A tryptophan set in a loop was the most distinctive residue of the site targeted on ribonuclease H from Mycenaceae. The site also took in a helical surface bearing a phenylalanine, a proline-rich loop and several acidic side chains. The ligand was a 66-residue minibinder. Every structure and binding outcome described here was predicted by computation, and none was measured.

Target sequence: MPFILEAWTDGACRRNGYPDAVGGAGVWFPRYPPGNRAEPLPQLPPPTSSRAELTAIILALEAVNEKQEQICAGNNFPPFFHVTINSDSEYSVKCLNGWILDWIQNGWRTYDNRPVINSDLIFQAHNLRLEIEGAFKGARITFNQVSRAENVTADQLANDGCDKAERELQGIQNGFY

Starting binder, the initial lead: MTERRLYKQIKFLFKLFKMIKGKDFSAEDFKRELEANGFSVKSVNEVLQGMGFKDIKEFVEAANKQ

The two are predicted to dock like this:
């Protein structure tokens, strides 16, 4: 039987641009609940909306990789393995579908010869995609841009991630954890 | 949780920087790269110490020998 999944990803950043910014990343698999995620971003590097969006995509890819490892361990390979990862971040989708092709060839520089920002996360997402697509014949990841209006559940999970980040920040400020 | 996430980010940044440079590099080079990407050297040292390294220098030396 073919393995076909859809993941919805969203990132959120509160107080973006301020020293106490917090971020959260959410992932929703409507037909694969074990893949669902709601995680805080680390406080360093400082969270941004772009970093939260990319982190959400990484969480989705990690969940897919975990499932793929289970399939490989069970020796029950599907004839087709396709996951669509939806994001309402035009930036994130363009990074992973297009701009990365140029960056791999030019040493990770923008057209005006500056270092690519968020290269750590973009590179991580790319490596996870290659690992998944290389694991067995027919594995494919598609990154797809969606509207914010379509992405409500992932947005809620990203907000839950921000709540977790707020608790971690409060614990640091109070000297606990 | 977030420490493990941060450790992964540090490892991928190292891998990327090594790929760009095409050769081994010093701990001081990596510290500059970390700061350029918004990481605090102090916080990275703390994360790496929680993962079993003495400091960034030990991490870089171990990673270069791979």
């Amino acid at each position: 039987m073919p393995f076909i999944l859809e993941a919805w990803t969203d990132g959120a950043c509160r107080r973006n641009g301020y020293p106490d910014a917090v971020g959260g990343a959410g992932v929703w698999f409507p037909r694969y609940p074990p893949g669902n995620r709601a995680e805080p971003l680390p406080q360093l590097p400082p969270p941004t909306s772009s970093r939260a969006e990319l982190t959400a995509i990484i969480l989705a890819l990690e969940a897919v990789n975990e499932k793929q490892e289970q399939i490989c361990a069970g020796n029950n390979f599907p004839p087709f393995f396709h996951v669509t990862i939806n994001s309402d971040s035009e930036y994130s989708v363009k990074c992973l579908n297009g701009w990365i092709l140029d960056w791999i060839q030019n040493g990770w520089r923008t057209y005006d010869n500056r270092p690519v920002i968020n290269s750590d996360l973009i590179f991580q997402a790319h490596n996870l995609r290659l690992e998944i697509e290389g694991a067995f014949k027919g594995a494919r990841i598609t990154f797809n841009q969606v509207s914010r209006a379509e992405n409500v559940t992932a947005d809620q999970l990203a907000n839950d991630g921000c709540d977790k980040a707020e608790r971690e920040l409060q614990g640091i400020q109070n000297g606990f954890y | 949780m977030t420490e493990r996430r941060l450790y992964k980010q540090i490892k991928f940044l190292f891998k990327l920087f090594k790929m760009i440079k095409g050769k081994d590099f010093s701990a001081e080079d990596f510290k500059r790269e970390l700061e350029a990407n918004g990481f605090s050297v102090k916080s990275v040292n703390e994360v790496l110490q929680g993962m079993g390294f003495k400091d960034i220098k030990e991490f870089v030396e171990a990673a270069n020998k791979q």

The first mutant combined two binder mutations, Arg5 to Glu and Phe39 to Met. Arg5 had formed salt bridges with the target's Glu39 and Glu62, while Phe39 had rested on target Pro45. Predicted affinity fell sharply, and the complex could not be modelled reliably. Placing a carboxylate beside two glutamates was probably unfavorable, although the mutations were not separated.

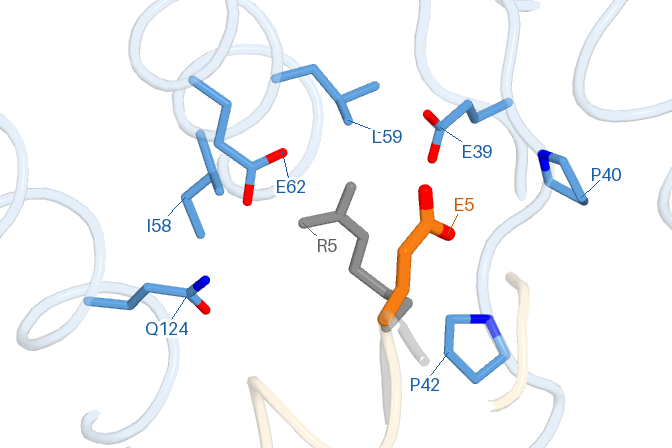
Arg5 to Glu, overlaid on the earlier pose near target Glu39 and Glu62, with the old side chain gray, the new one orange and target residues blue. Here and below, any dashes link polar atoms that lie close in one sampled model; the discussion ignores those that don't recur across predictions.

Thr2 to Lys was paired with Asn37 to Trp. Thr2 had lain against target Pro40 and Pro42, and Asn37, in the binder's second helix, had grazed target Pro45 and Ser119. The mutant underperformed badly in silico. Its placement was uncertain, and either larger side chain might have crowded the interface.

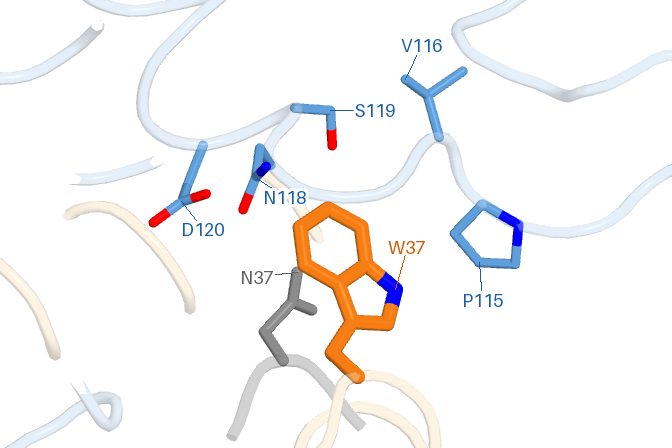
Asn37 to Trp, with target Asn118, Ser119 and Asp120.

The same lightly engaged position was then changed alone, Asn37 to His. Predicted affinity rose, and this mutant became the current lead. His37 formed a hydrogen bond with target Ser119, suggesting that the imidazole reached a polar partner the shorter amide had only brushed.

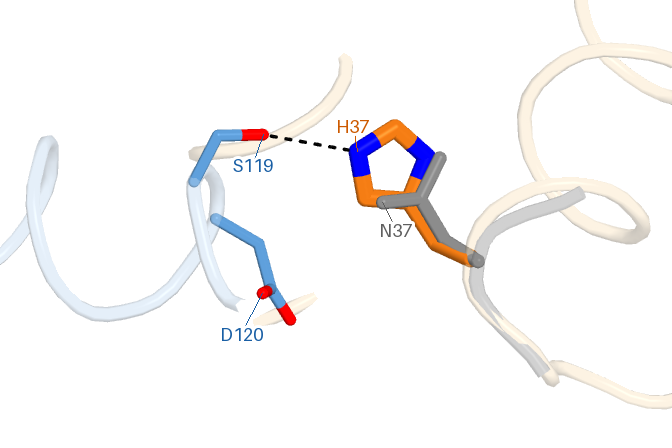
Asn37 to His, with target Ser119 and Asp120.

Ile20 to Arg altered a residue of the binder's first helix that had packed against target Gly107 and Trp108. The mutation was expected to reduce affinity and was not kept. Arg20 still touched Trp108 but lost Gly107, so a compact hydrophobic side chain seemed to fit this loop better than a long, charged one.

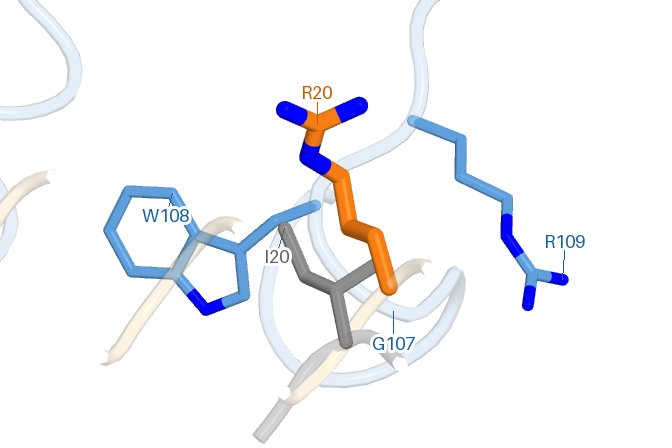
Ile20 to Arg, with target Gly107 and Trp108.

Lys8 to Arg conserved the charge of a first-helix residue that had formed a salt bridge with target Glu62. Predicted affinity was far lower, and no dependable binding mode emerged. The contacts did not explain this, but positive charge alone was apparently insufficient here.

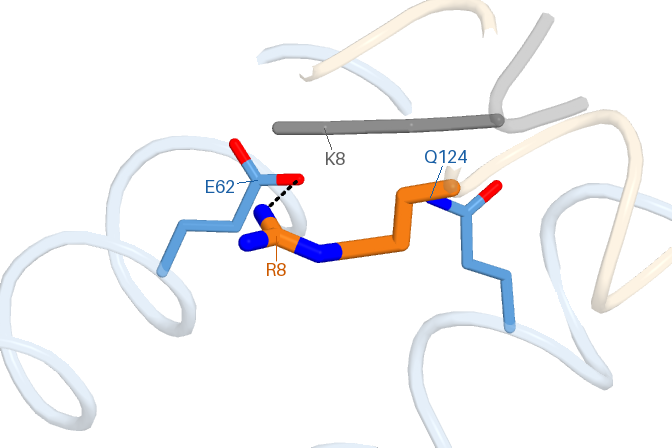
Lys8 to Arg, with target Glu62 and Gln124.

Arg5 to Ala removed the side chain that bridged target Glu39 and Glu62 and lay against Pro42. Predicted affinity dropped steeply, leaving the binder's position unresolved. Alanine introduced no repulsion, so the loss of the arginine's own interactions was the likely cause, and could also have accounted for the earlier glutamate mutant.

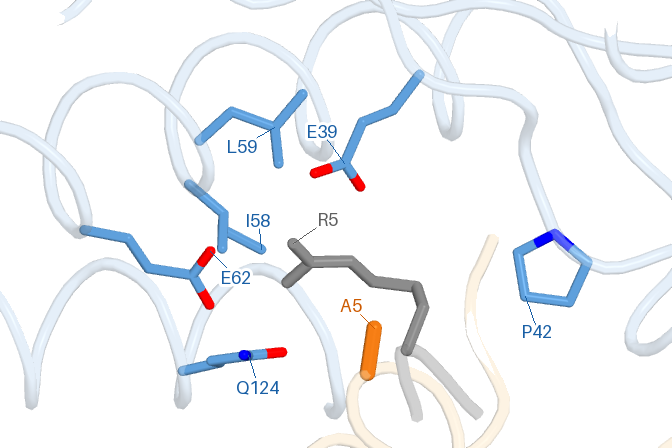
Arg5 to Ala, overlaid on the earlier pose near target Glu39, Pro42 and Glu62.

Leu16 to Ile exchanged isomers at a first-helix position nestled against target Trp108, Ser119 and Phe123. This was expected to reduce affinity greatly, and the modelled arrangement was unreliable. Isoleucine branches closer to the backbone, which may have suited both the helix and the aromatic patch less well.

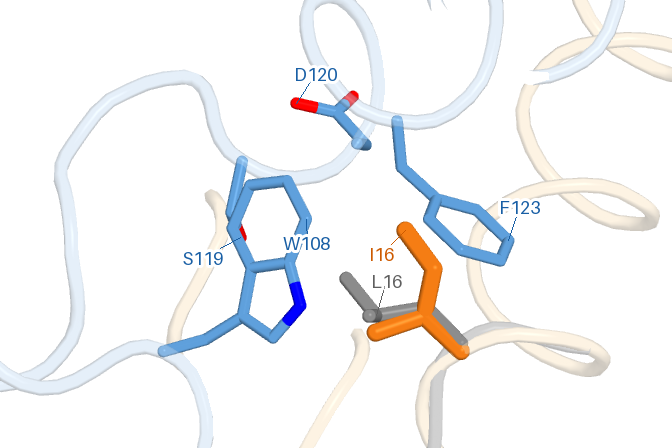
Leu16 to Ile, overlaid on the earlier pose near target Trp108, Ser119 and Phe123.

The next mutant carried Phe12 to Val and Leu16 to Phe. Phe12, one helical turn from Leu16 and its aromatic partners, had covered target Phe123, Gln124 and Asn127. Predicted affinity was much lower. Val12 lost Asn127, while Phe16 kept the leucine's contacts and added Asp120. Farther away, the Arg5 bridge to target Glu39, the Lys8 bridge to Glu62 and the Thr2 contact with Pro40 all disappeared. The altered packing may have shifted the whole helix, though neither mutation could be singled out.

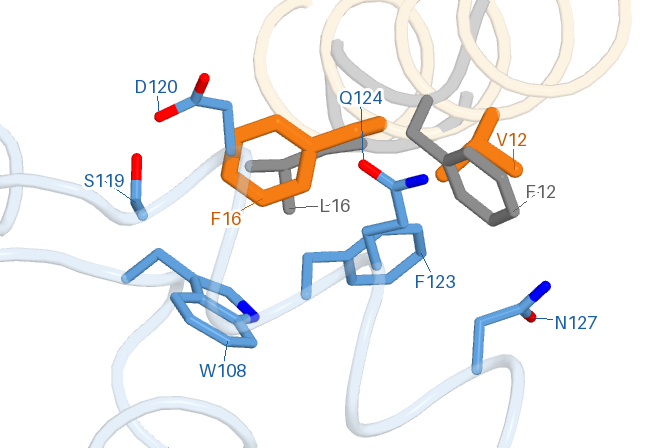
Phe12 to Val and Leu16 to Phe, with target Trp108, Phe123 and Gln124.

Gln9 to Met replaced a first-helix amide that had leaned on target Leu121. The mutant fell far short of the current lead in silico and yielded no trustworthy complex. A neighboring leucine evidently did not guarantee a hydrophobic pocket, and methionine may have been poorly matched to polar groups nearby.

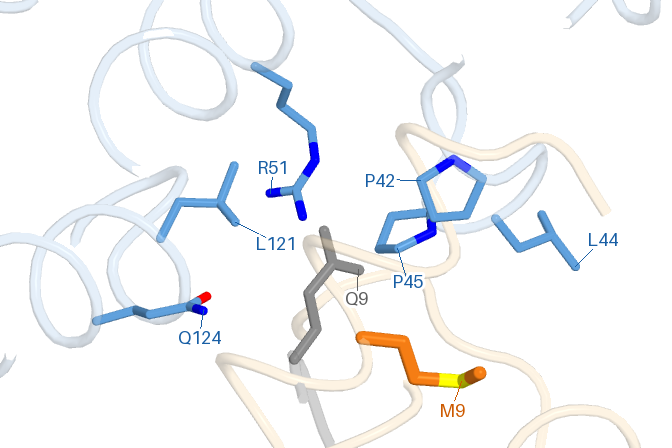
Gln9 to Met, overlaid on the earlier pose near target Arg51, Leu121 and Gln124.

Phe12 to Ile and Phe39 to Leu removed two binder rings, the first from target Phe123, Gln124 and Asn127, and the second, in a binder loop, from target Pro45. A large fall in predicted affinity followed, with the docking left in doubt. Branching at position 12 or weaker packing on the proline could have been responsible.

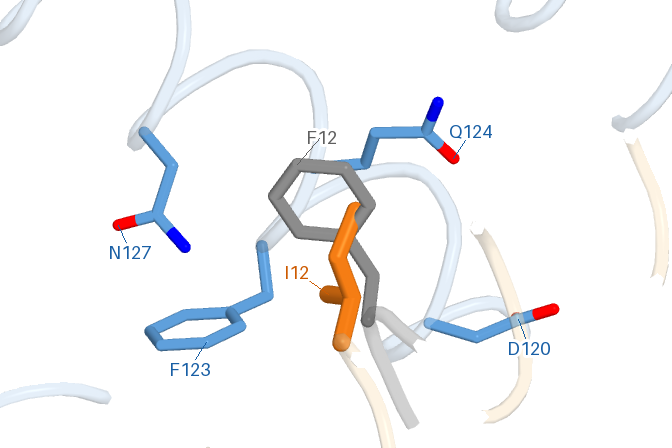
Phe12 to Ile, with target Phe123, Gln124 and Asn127.

Phe12 to Ala cut the side chain spanning those three target helix residues down to a methyl group. The mutant outperformed the current lead in silico and replaced it. Ala12 touched only Gln124, and binder Lys15 lost its hydrogen bond to target Asn127, so the contacts did not explain the gain. A small, helix-favoring residue perhaps let the two helices settle together more comfortably than phenylalanine, valine or isoleucine had.

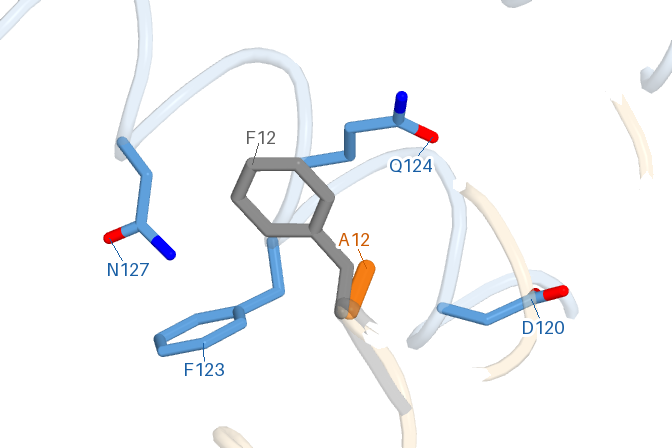
Phe12 to Ala, with target Phe123, Gln124 and Asn127.

Ala12 to Arg was combined with Ile20 to His, changing the residues that faced target Gln124 and the Gly107–Trp108 loop, respectively. Predicted affinity fell heavily, and no convincing pose was found. Renewed bulk at position 12 and polarity at position 20 were both plausible causes.

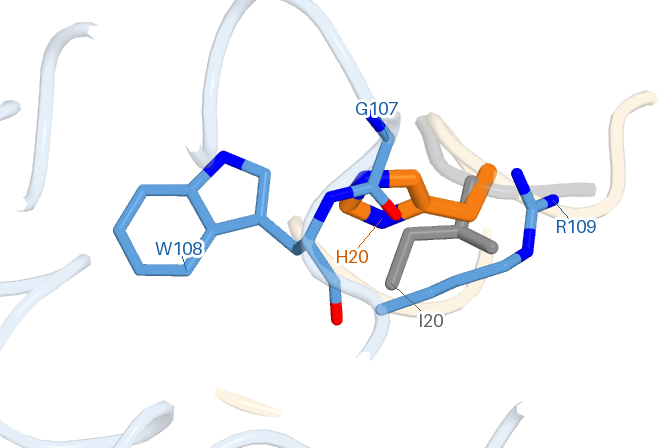
Ile20 to His, overlaid on the earlier pose near target Gly107 and Trp108.

Gln9 to Asn and Lys15 to Phe changed first-helix residues that had contacted target Leu121 and Phe123, respectively. Predicted affinity was higher, and both mutations entered the current lead. Asn9 hydrogen-bonded to target Gln124, whereas Phe15 only skimmed Phe123. Binder Leu6 and Phe39 gained contact with target Leu44, and Ala12 with Asp120. The shorter amide may have allowed closer seating, but the benefit could not be assigned to either mutation alone.

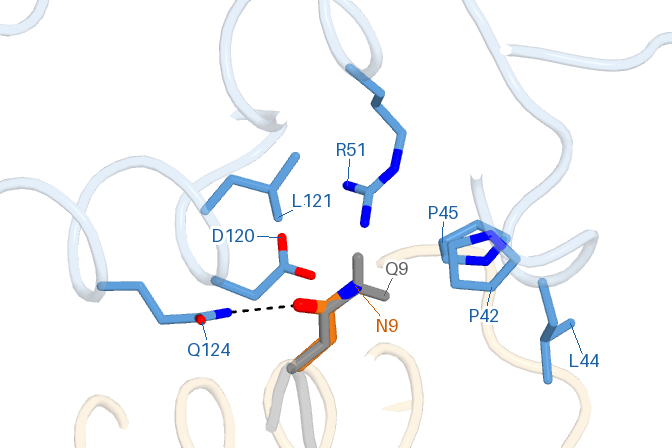
Gln9 to Asn, with target Leu44, Leu121 and Gln124.

Leu13 to Ser shortened a first-helix residue that by then made only glancing contact with target Ser119 and Asp120. The mutation was expected to reduce affinity substantially. Ser13 just reached Asp120, while binder His37 lost its hydrogen bond to Ser119 and Phe39 left target Leu44. The leucine had probably supported those binder residues, contributing more than its direct contacts suggested.

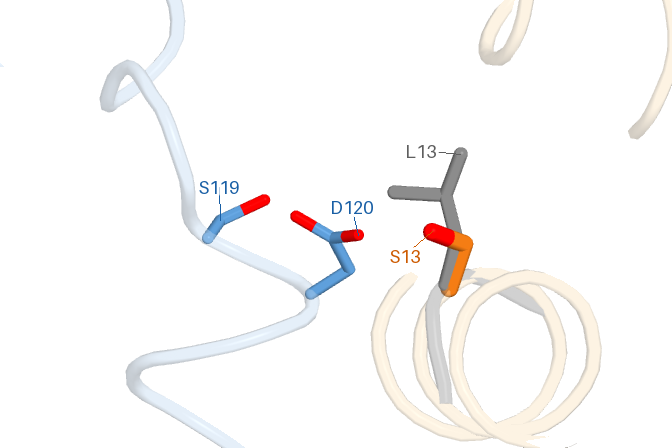
Leu13 to Ser, with target Ser119 and Asp120.

Asn9 to Lys was tested with Ser40 to Asp. Asn9 had hydrogen-bonded to target Gln124, and Ser40, in a binder loop, had been marginally in contact with target Leu44. The mutant underperformed by a wide margin in silico, with no well-defined complex. Lysine may have been too long, or repelled by target Arg51, although the aspartate could also have contributed.

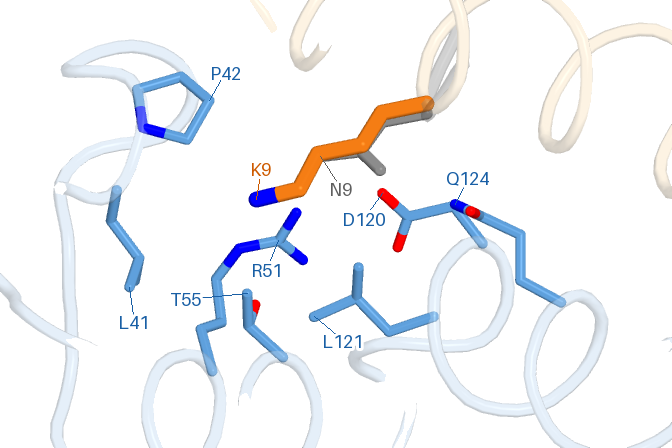
Asn9 to Lys, overlaid on the earlier pose near target Arg51, Leu121 and Gln124.

The best design therefore carried Gln9 to Asn, Phe12 to Ala, Lys15 to Phe and Asn37 to His. Its predicted affinity was far higher than that of the starting binder, and its interface was modelled with confidence.

Final binder: MTERRLYKNIKALFFLFKMIKGKDFSAEDFKRELEAHGFSVKSVNEVLQGMGFKDIKEFVEAANKQ

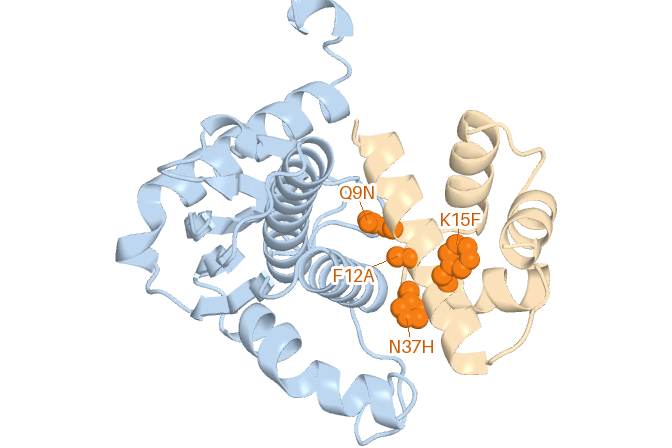
The final complex, with the target pale blue, the binder pale orange and side chains that differ from the start as orange spheres.

Overall, the predictions favored a binder whose first helix joined an acidic patch to an aromatic one. At one end, they favored Arg5 and Lys8 against target Glu39 and Glu62. At the other, they favored Leu16 and Ile20 against target Trp108, with Leu16 and Met19 covering Phe123. Between these, the preferred design had a short amide at position 9 and a small residue at position 12, both facing target Gln124. His37 supplied a hydrogen bond to target Ser119, apparently supported by Leu13, while Thr2, Leu6 and Phe39 lined the proline-rich loop. The predictions disfavored removing Arg5, placing arginine at position 8 or 20, methionine at position 9 or serine at position 13, and reshaping Leu16 even to its isomer. Bulky or branched residues at position 12 also appeared best avoided.